The target is a plasmid stabilization protein, or possibly one domain of it, from an unclassified Clostridium. Its site is a largely helical surface that mixes charged and hydrophobic side chains.

Target sequence: MAKNKYTIKYTETFVNQFNNILKYFIYKLQNKIAAENLYEEVIKEIEKRSEYPESFEKYNSKKKRKNTYYRIYVKNYTIFYTIKDNAMEVRRILSSRRNFDKLI

Starting antibody Fv: VH: QVQLKQSGPGLVQPSQSLSITCTVSGFSLTSANVHWVRQSPGKGLEWLGVILSDDLTLYNTPFTSRLSINKDNSKSQVFFKMNSLQSNDTAIYYCARQAGLPPGGFDYWGQGTLVTVSA VL: DILLTQSPVILSVSPGERVSFSCRASQSKGKRLHWYQQRTNGSPRLLIKYASELADGIPSRFSGSGSGTDFTLSINSVESEDIADYYCQQASLTLTTFGAGTKLELK

Co-folded model of the target and the binder:
């Protein structure tokens, strides 16, 4: 399977949500190691998904072509992204605990 | 257009404090992170720390005890202070803006402030 | 700590030649590596972000490649204005470090 180069774009909402999570680990929990590990794993999984972002459309497919919403699971968090043209737009990161149905 | 302009001293006596002001234009300090980096012949480029858009700071471990970064968002100024300078602190000190998601690259840099600590 | 080893220390080339700069990280960084150019008496200038993305305003003769531990900056046809020092930077959440640099000179 040929490797596609997708430009990764981050929405302001995602950046703020991710920063708030990381600041919580660094400043409230005083755990830079946990923050660094979470950061690295989230970025790594986003970068990995950007090589084959379209392969997951078949698992979630309802034959919709636009505004298809994809998910990445990292530890206790769910990352949401969309694909438009050659861009993977990372839109939100939320705790994977309960109440997903209310937040989505 | 984005600019970072630096002030501060050129010559510092041993054990004195260094203060540099970085005045920014073309962007808001409430929406960007500003880093400090120094450059010396012996150690090259060396990251010192960052002040985030919401005023939180992170310092490189060797500098934690003597480095303080603050800012005034309304004046578009970032303040760098380092205490207890020694001769090996002689360097060019830069402020720089972070592009994109942290830690991103530094897309705009100040002109640098040459700081010489007399032997 | 993550060490960045740049090689060679000096590259001597003629205008029009292709040149490549190496940066090796002591630990895997994915694509979180950036490249800078610094001309004499100038401030560093961001060239390549995230290993391979051209920064705004950078000529297309510059390119970056690599992932993990081995990264390459390339100039496909060197121009006289490219004479400078070149640095790689690894990015992590709580620490950023730079390589020692590679000097590009004519001849």
């Amino acid at each position: 399977m040929a490797k596609n180069k997708y430009t990764i774009k981050y929405t302001e909402t995602f950046v703020n949500q991710f920063n708030n999570i990381l600041k919580y680990f660094i400043y409230k929990l005083q755990n830079k190691i946990a923050a660094e590990n979470l950061y690295e794993e989230v970025i790594k999984e986003i970068e990995k998904r950007s090589e084959y972002p379209e392969s997951f459309e078949k698992y979630n497919s309802k034959k919709k072509r636009k505004n298809t919403y994809y998910r990445i699971y990292v530890k206790n968090y769910t990352i949401f992204y969309t694909i438009k043209d050659n861009a993977m737009e990372v839109r939100r990161i939320l705790s994977s605990r309960r109440n997903f149905d209310k937040l989505i | 257009q984005v600019q970072l302009k630096q002030s501060g001293p050129g010559l510092v006596q041993p054990s004195q404090s260094l203060s540099i002001t970085c005045t920014v234009s073309g962007f808001s300090l409430t929406s960007a992170n500003v880093h400090w980096v120094r450059q010396s012949p012996g150690k090259g480029l060396e990251w010192l720390g960052v002040i985030l858009s919401d005023d939180l700071t992170l310092y490189n471990t060797p500098f934690t005890s003597r480095l303080s970064i603050n800012k005034d968002n309304s004046k578009s100024q970032v303040f760098f202070k380092m205490n207890s300078l020694q001769s090996n602190d002689t360097a060019i000190y830069y402020c720089a803006r972070q592009a994109g998601l942290p830690p991103g690259g530094f897309d705009y840099w100040g002109q640098g402030t040459l700081v010489t600590v007399s032997a | 700590d993550i060490l960045l080893t740049q090689s060679p220390v000096i590259l001597s080339v003629s205008p029009g030649e292709r040149v490549s700069f190496s940066c090796r990280a002591s630990q895997s960084k994915g694509k979180r590596l950036h490249w800078y150019q610094q001309r004499t008496n100038g401030s560093p200038r961001l060239l390549i972000k995230y290993a391979s993305e051209l920064a705004d305003g950078i000529p297309s003769r510059f390119s970056g490649s690599g992932s993990g531990t081995d990264f390459t900056l390339s100039i496909n046809s060197v121009e006289s204005e490219d004479i400078a020092d070149y640095y790689c930077q690894q990015a992590s959440l709580t620490l950023t470090t730079f390589g020692a640099g590679t000097k590009l000179e004519l001849k």

All structures and outcomes here come from computation, and no affinity is measured. Numbering runs sequentially along each chain. Binder residues are marked VH or VL, and unmarked ones belong to the target.

Problem: VH Pro102 makes a backbone hydrogen bond to Tyr39, while VL Thr94 packs on Lys32 and hydrogen-bonds to Glu36. How should a mutant changing VH proline 102 to tyrosine and VL threonine 94 to lysine rank against the starting design?

Solution: Below it, in predicted binding. The model cannot place this mutant reliably. Tyrosine may be too bulky, or lysine repelled by Lys32.

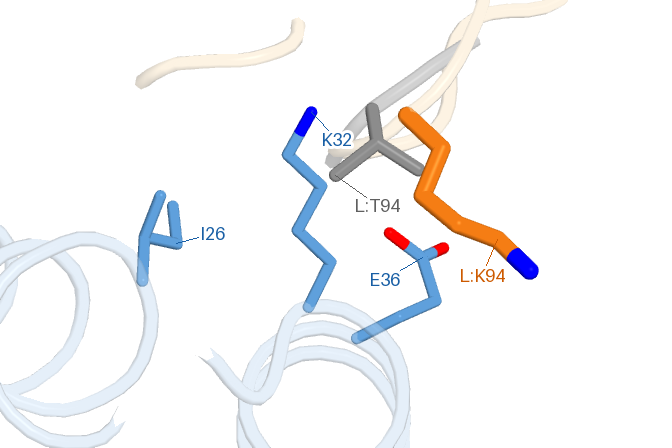
VL threonine 94 to lysine near Ile26, Lys32 and Glu36, with the old side chain gray, the new orange and target residues blue. In every panel, a dashed line is a polar contact in that particular model; the text follows the consensus of the predictions, so the two can differ.

Problem: VH Leu52 grazes Lys23 and Tyr27, and VH Leu56 packs on both. Does changing VH leucine 52 to aspartate and VH leucine 56 to tyrosine improve predicted binding, or is it a liability?

Solution: It improves predicted binding, and both changes are kept. VH Asp52 forms a salt bridge with Lys23, VH Ser53 gains a hydrogen bond to it, and VH Tyr56 packs on Tyr27. Charge pairing and aromatic packing may both contribute.

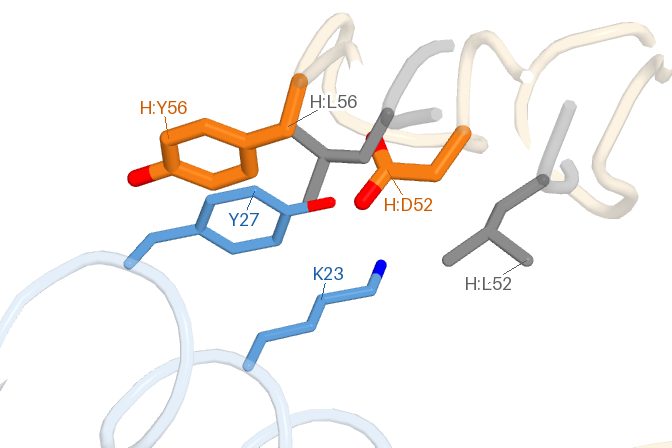
VH leucine 52 to aspartate and leucine 56 to tyrosine, beside Lys23 and Tyr27.

Problem: VH Leu58 packs on Tyr27. VL Arg32 forms salt bridges with Glu36 and Glu40 and packs on Tyr39. Suppose we change VH leucine 58 to tryptophan and VL arginine 32 to phenylalanine. Would we expect a poorer binder?

Solution: Yes, a far poorer one is predicted, with no dependable pose. Phenylalanine cannot pair with the glutamates, and tryptophan may crowd Tyr27.

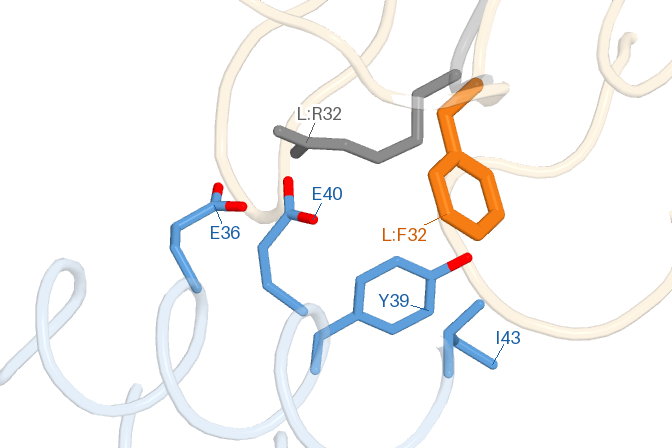
VL arginine 32 to phenylalanine, overlaid on the earlier pose, with Glu36, Tyr39, Glu40 and Ile43.

Problem: VH Gly100 brushes Val15 and Asn19, and VL Tyr50 brushes Tyr39. Is changing VH glycine 100 to tyrosine and VL tyrosine 50 to serine deleterious?

Solution: Yes, it is predicted to be. VH Tyr100 packs on Val15, but VL Ser50 has no lasting contact. Despite gains elsewhere, VH Ser53 loses Lys23 and VL Arg32 loses Glu36, which suggests a less favorable seating.

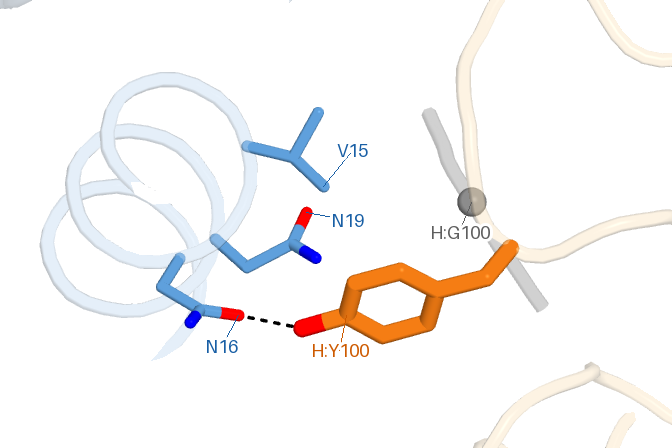
VH glycine 100 to tyrosine, with Val15, Asn16 and Asn19.

Problem: VH Asp54 pairs with Lys23, and VL Arg32 with Glu36 and Glu40. Can you tell whether changing VH aspartate 54 to arginine and VL arginine 32 to asparagine compromises binding?

Solution: Yes, modelled binding is compromised. VH Arg54 hydrogen-bonds to Asn20 and VL Asn32 to Tyr39, probably too little to replace the lost salt bridges.

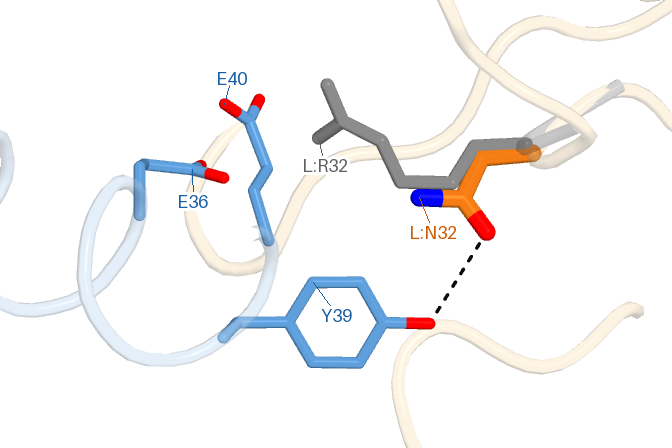
VL arginine 32 to asparagine, with Glu36, Tyr39 and Glu40.

Problem: VH Leu58 rests on Tyr27, and VH Pro103 on Tyr39. Where should changing VH leucine 58 to glutamine and VH proline 103 to valine rank against the best design so far?

Solution: Above it in predicted binding, so both changes carry forward. VH Gln58 still packs on Tyr27 and adds hydrogen bonds to it and Lys32, while VH Val103 retains Tyr39. These bonds may outweigh the loss of VH Leu101's packing on Phe18 and VH Pro102's backbone bond to Tyr39.

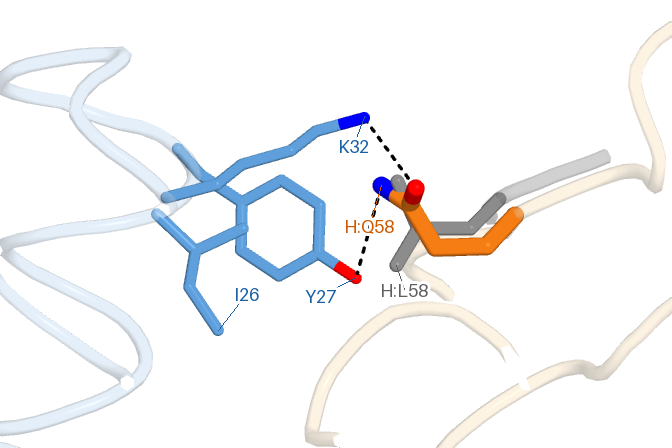
VH leucine 58 to glutamine, with Ile26, Tyr27 and Lys32.

Problem: VH Tyr56 packs on Tyr27, which VH Thr57 only skims. Is changing VH tyrosine 56 to leucine and VH threonine 57 to isoleucine an improvement or a liability?

Solution: A liability, by prediction. The new side chains touch Tyr27 much as the old ones do, so the contacts offer no clear explanation. An aromatic ring may simply fit better.

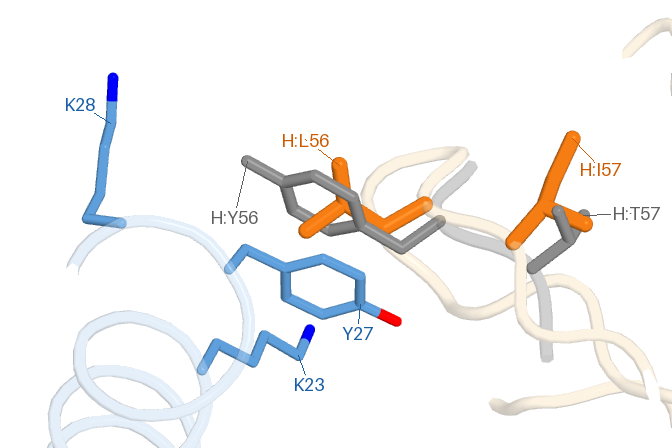
VH tyrosine 56 to leucine and threonine 57 to isoleucine, with Lys23, Tyr27 and Lys28.

Problem: VH Asp52 pairs with Lys23, and VH Gln58 hydrogen-bonds to Tyr27 and Lys32. Suppose we change VH aspartate 52 to tyrosine and VH glutamine 58 to leucine. Would binding be poorer?

Solution: Yes, far poorer in the model. VH Tyr52 merely packs on Lys23, VH Leu58 hardly reaches Tyr27, and VH Ser53 loses its hydrogen bond. Packing seems a poor substitute for this polar network.

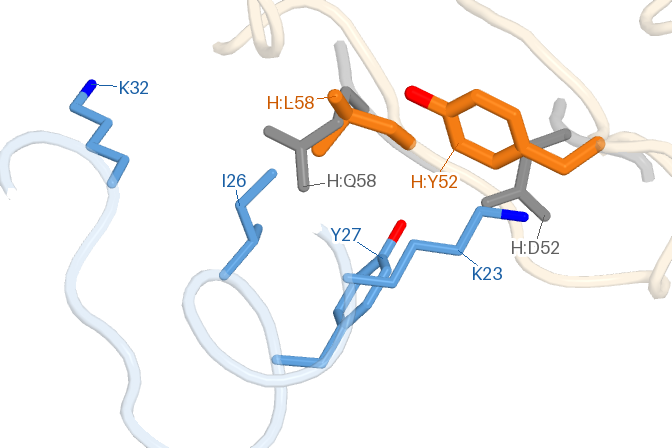
VH aspartate 52 to tyrosine and glutamine 58 to leucine, with Lys23, Ile26, Tyr27 and Lys32.

Problem: VH Gly100 lies lightly against Val15 and Asn19, and VL Ser92 hydrogen-bonds to Glu36. Is changing VH glycine 100 to arginine and VL serine 92 to histidine deleterious?

Solution: No, it is predicted to be advantageous, and both changes stay. VH Arg100 packs on Val15, hydrogen-bonds to Asn16 and makes a backbone bond to Asn19, while VL His92 only grazes Glu36. Arginine's long stem and polar tip plausibly suit this mixed patch, though its effect is not isolated.

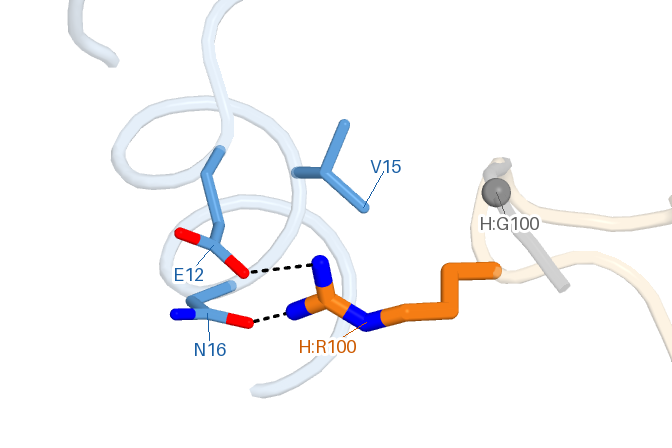
VH glycine 100 to arginine, with Glu12, Val15 and Asn16.

Problem: VH Asp54 forms a salt bridge with Lys23, as VL Arg32 does with Glu36 and Glu40. Does changing VH aspartate 54 to phenylalanine and VL arginine 32 to lysine compromise binding?

Solution: Yes, predicted binding suffers. VL Lys32 preserves the arginine's contacts, whereas VH Phe54 only packs on Lys23. The missing negative charge is the likelier cause.

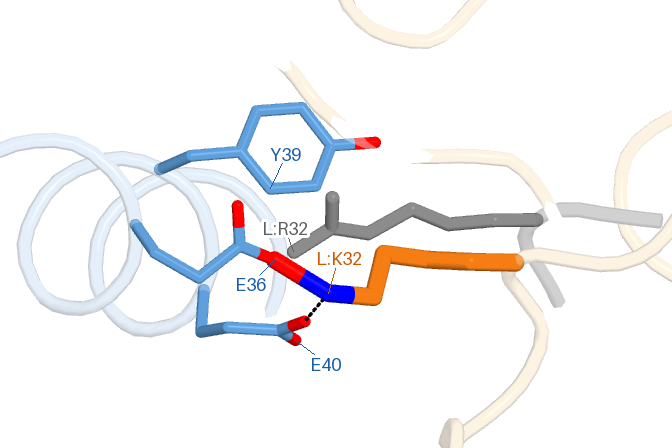
VL arginine 32 to lysine, with Glu36, Tyr39 and Glu40.

Problem: VH Asp52 pairs with Lys23, and VH Thr57 skims Tyr27. How should changing VH aspartate 52 to phenylalanine and VH threonine 57 to valine rank against the best design so far?

Solution: Far below it, in computed binding. VH Phe52 only brushes Tyr27, VH Val57 makes no consistent contact, and VH Ser53 again lets go of Lys23. Both aromatic replacements of VH Asp52 accompany large losses, suggesting that its charge matters.

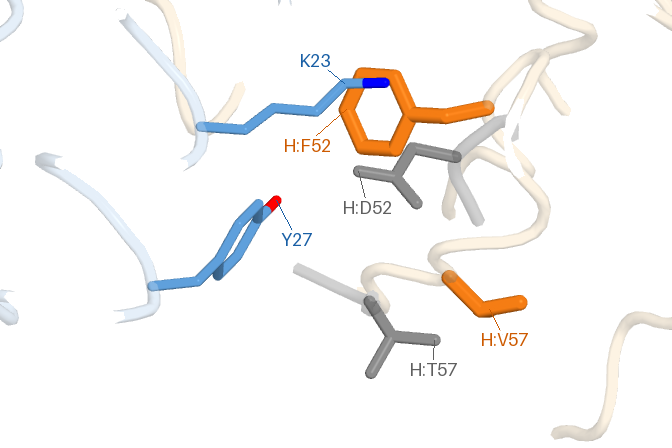
VH aspartate 52 to phenylalanine and threonine 57 to valine, with Lys23 and Tyr27.

Problem: VH Tyr56 packs on Tyr27, and VL Lys29 sits at the fringe of Glu36 and Glu40. Does changing VH tyrosine 56 to isoleucine and VL lysine 29 to isoleucine help or hinder?

Solution: It greatly hinders predicted binding. VH Ile56 still packs on Tyr27 and VL Ile29 grazes Glu40, but VL Leu93 loses its packing on Leu22 and backbone bond to Glu36. Removing a ring and a positive charge may shift the whole fit.

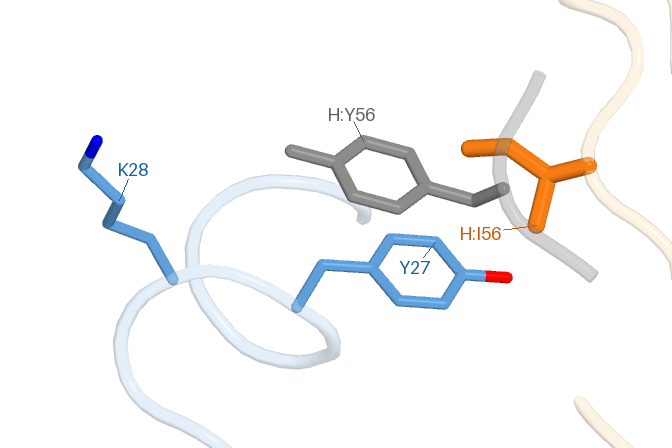
VH tyrosine 56 to isoleucine, with Tyr27 and Lys28.

Problem: VH Pro102 packs on Phe18, Asn19, Leu22 and Tyr39, and VL Leu93 on Leu22, Ile26, Ala35 and Glu36. Suppose we change VH proline 102 to glutamine and VL leucine 93 to tyrosine. Would this be a poorer binder?

Solution: Yes, a much poorer one is expected, and its pose is uncertain. This largely hydrophobic patch probably resists extra polarity or bulk.

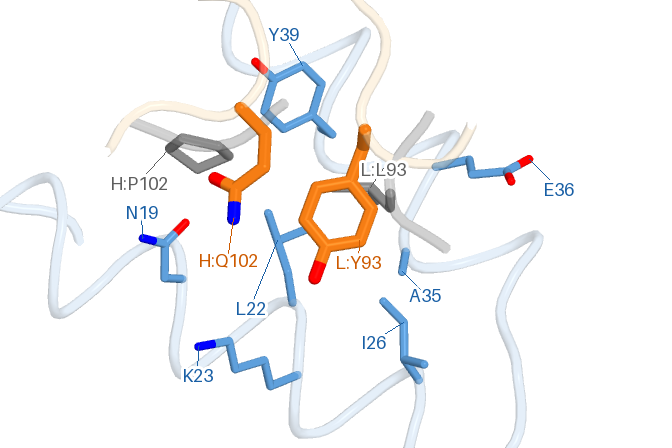
VH proline 102 to glutamine and VL leucine 93 to tyrosine, with Asn19, Leu22, Lys23, Ile26, Ala35, Glu36 and Tyr39.

Problem: VH Tyr56 lies against Tyr27, and VL Arg32 bridges Glu36 and Glu40. Is changing VH tyrosine 56 to valine and VL arginine 32 to phenylalanine deleterious?

Solution: Yes, severely so in the prediction. As with the earlier VL Phe32 mutant, no trustworthy pose emerges. That points toward the lost charge, though the smaller valine may share the blame.

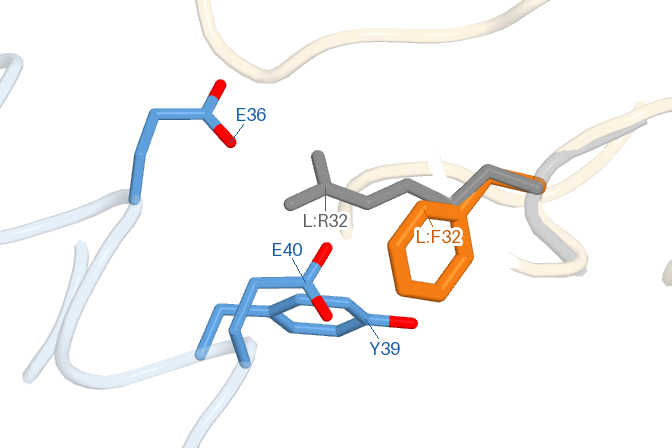
VL arginine 32 to phenylalanine, superposed on the earlier pose, with Glu36, Tyr39 and Glu40.

Problem: VH Leu101 packs on Tyr10, and VH Val103 on Tyr39. Can you tell whether changing VH leucine 101 to histidine and VH valine 103 to tyrosine compromises binding?

Solution: Yes, modelled binding falls sharply. VH His101 leaves Tyr10 and just brushes Val15, while VH Tyr103 retains Tyr39. VL Leu93 loses its backbone bond to Glu36 and VL Thr94 its packing on Ile26, perhaps because the larger ring pushes VL away.

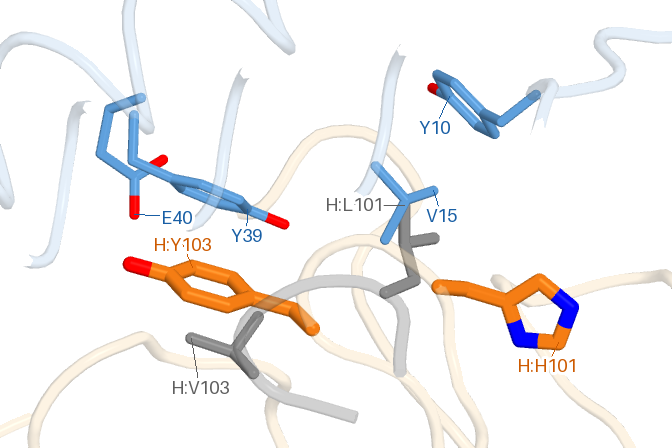
VH leucine 101 to histidine and valine 103 to tyrosine, with Tyr10, Val15, Tyr39 and Glu40.

The best design overall is the ninth mutant, carrying VH Asp52, Tyr56, Gln58, Arg100 and Val103 with VL His92. It has a confidently modelled interface and is predicted to bind far better than the start.

Final sequence: VH: QVQLKQSGPGLVQPSQSLSITCTVSGFSLTSANVHWVRQSPGKGLEWLGVIDSDDYTQYNTPFTSRLSINKDNSKSQVFFKMNSLQSNDTAIYYCARQARLPVGGFDYWGQGTLVTVSA VL: DILLTQSPVILSVSPGERVSFSCRASQSKGKRLHWYQQRTNGSPRLLIKYASELADGIPSRFSGSGSGTDFTLSINSVESEDIADYYCQQAHLTLTTFGAGTKLELK

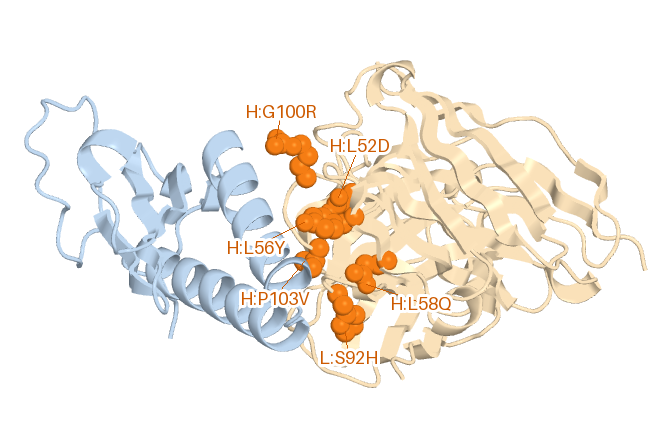
The final complex, with the target pale blue, the binder pale orange and changed side chains as orange spheres.

What does this target want? The predictions favor complementary charges: aspartates at VH 52 and 54 for Lys23, and a positive side chain at VL 32 for Glu36 and Glu40. Around Tyr27 they favor an aromatic ring at VH 56 and a hydrogen-bonding glutamine at VH 58, and near Val15 and Asn16 a long, polar-tipped arginine at VH 100. Compact nonpolar residues at VH 101 to 103 and VL 93 suit the surface running from Tyr10 through Leu22 to Tyr39.

The predictions argue against trading salt bridges for packing, replacing VH Tyr56 with an aliphatic residue, or putting bulky or polar groups into that nonpolar core. Because every mutant pairs two changes, each single-position preference remains an inference.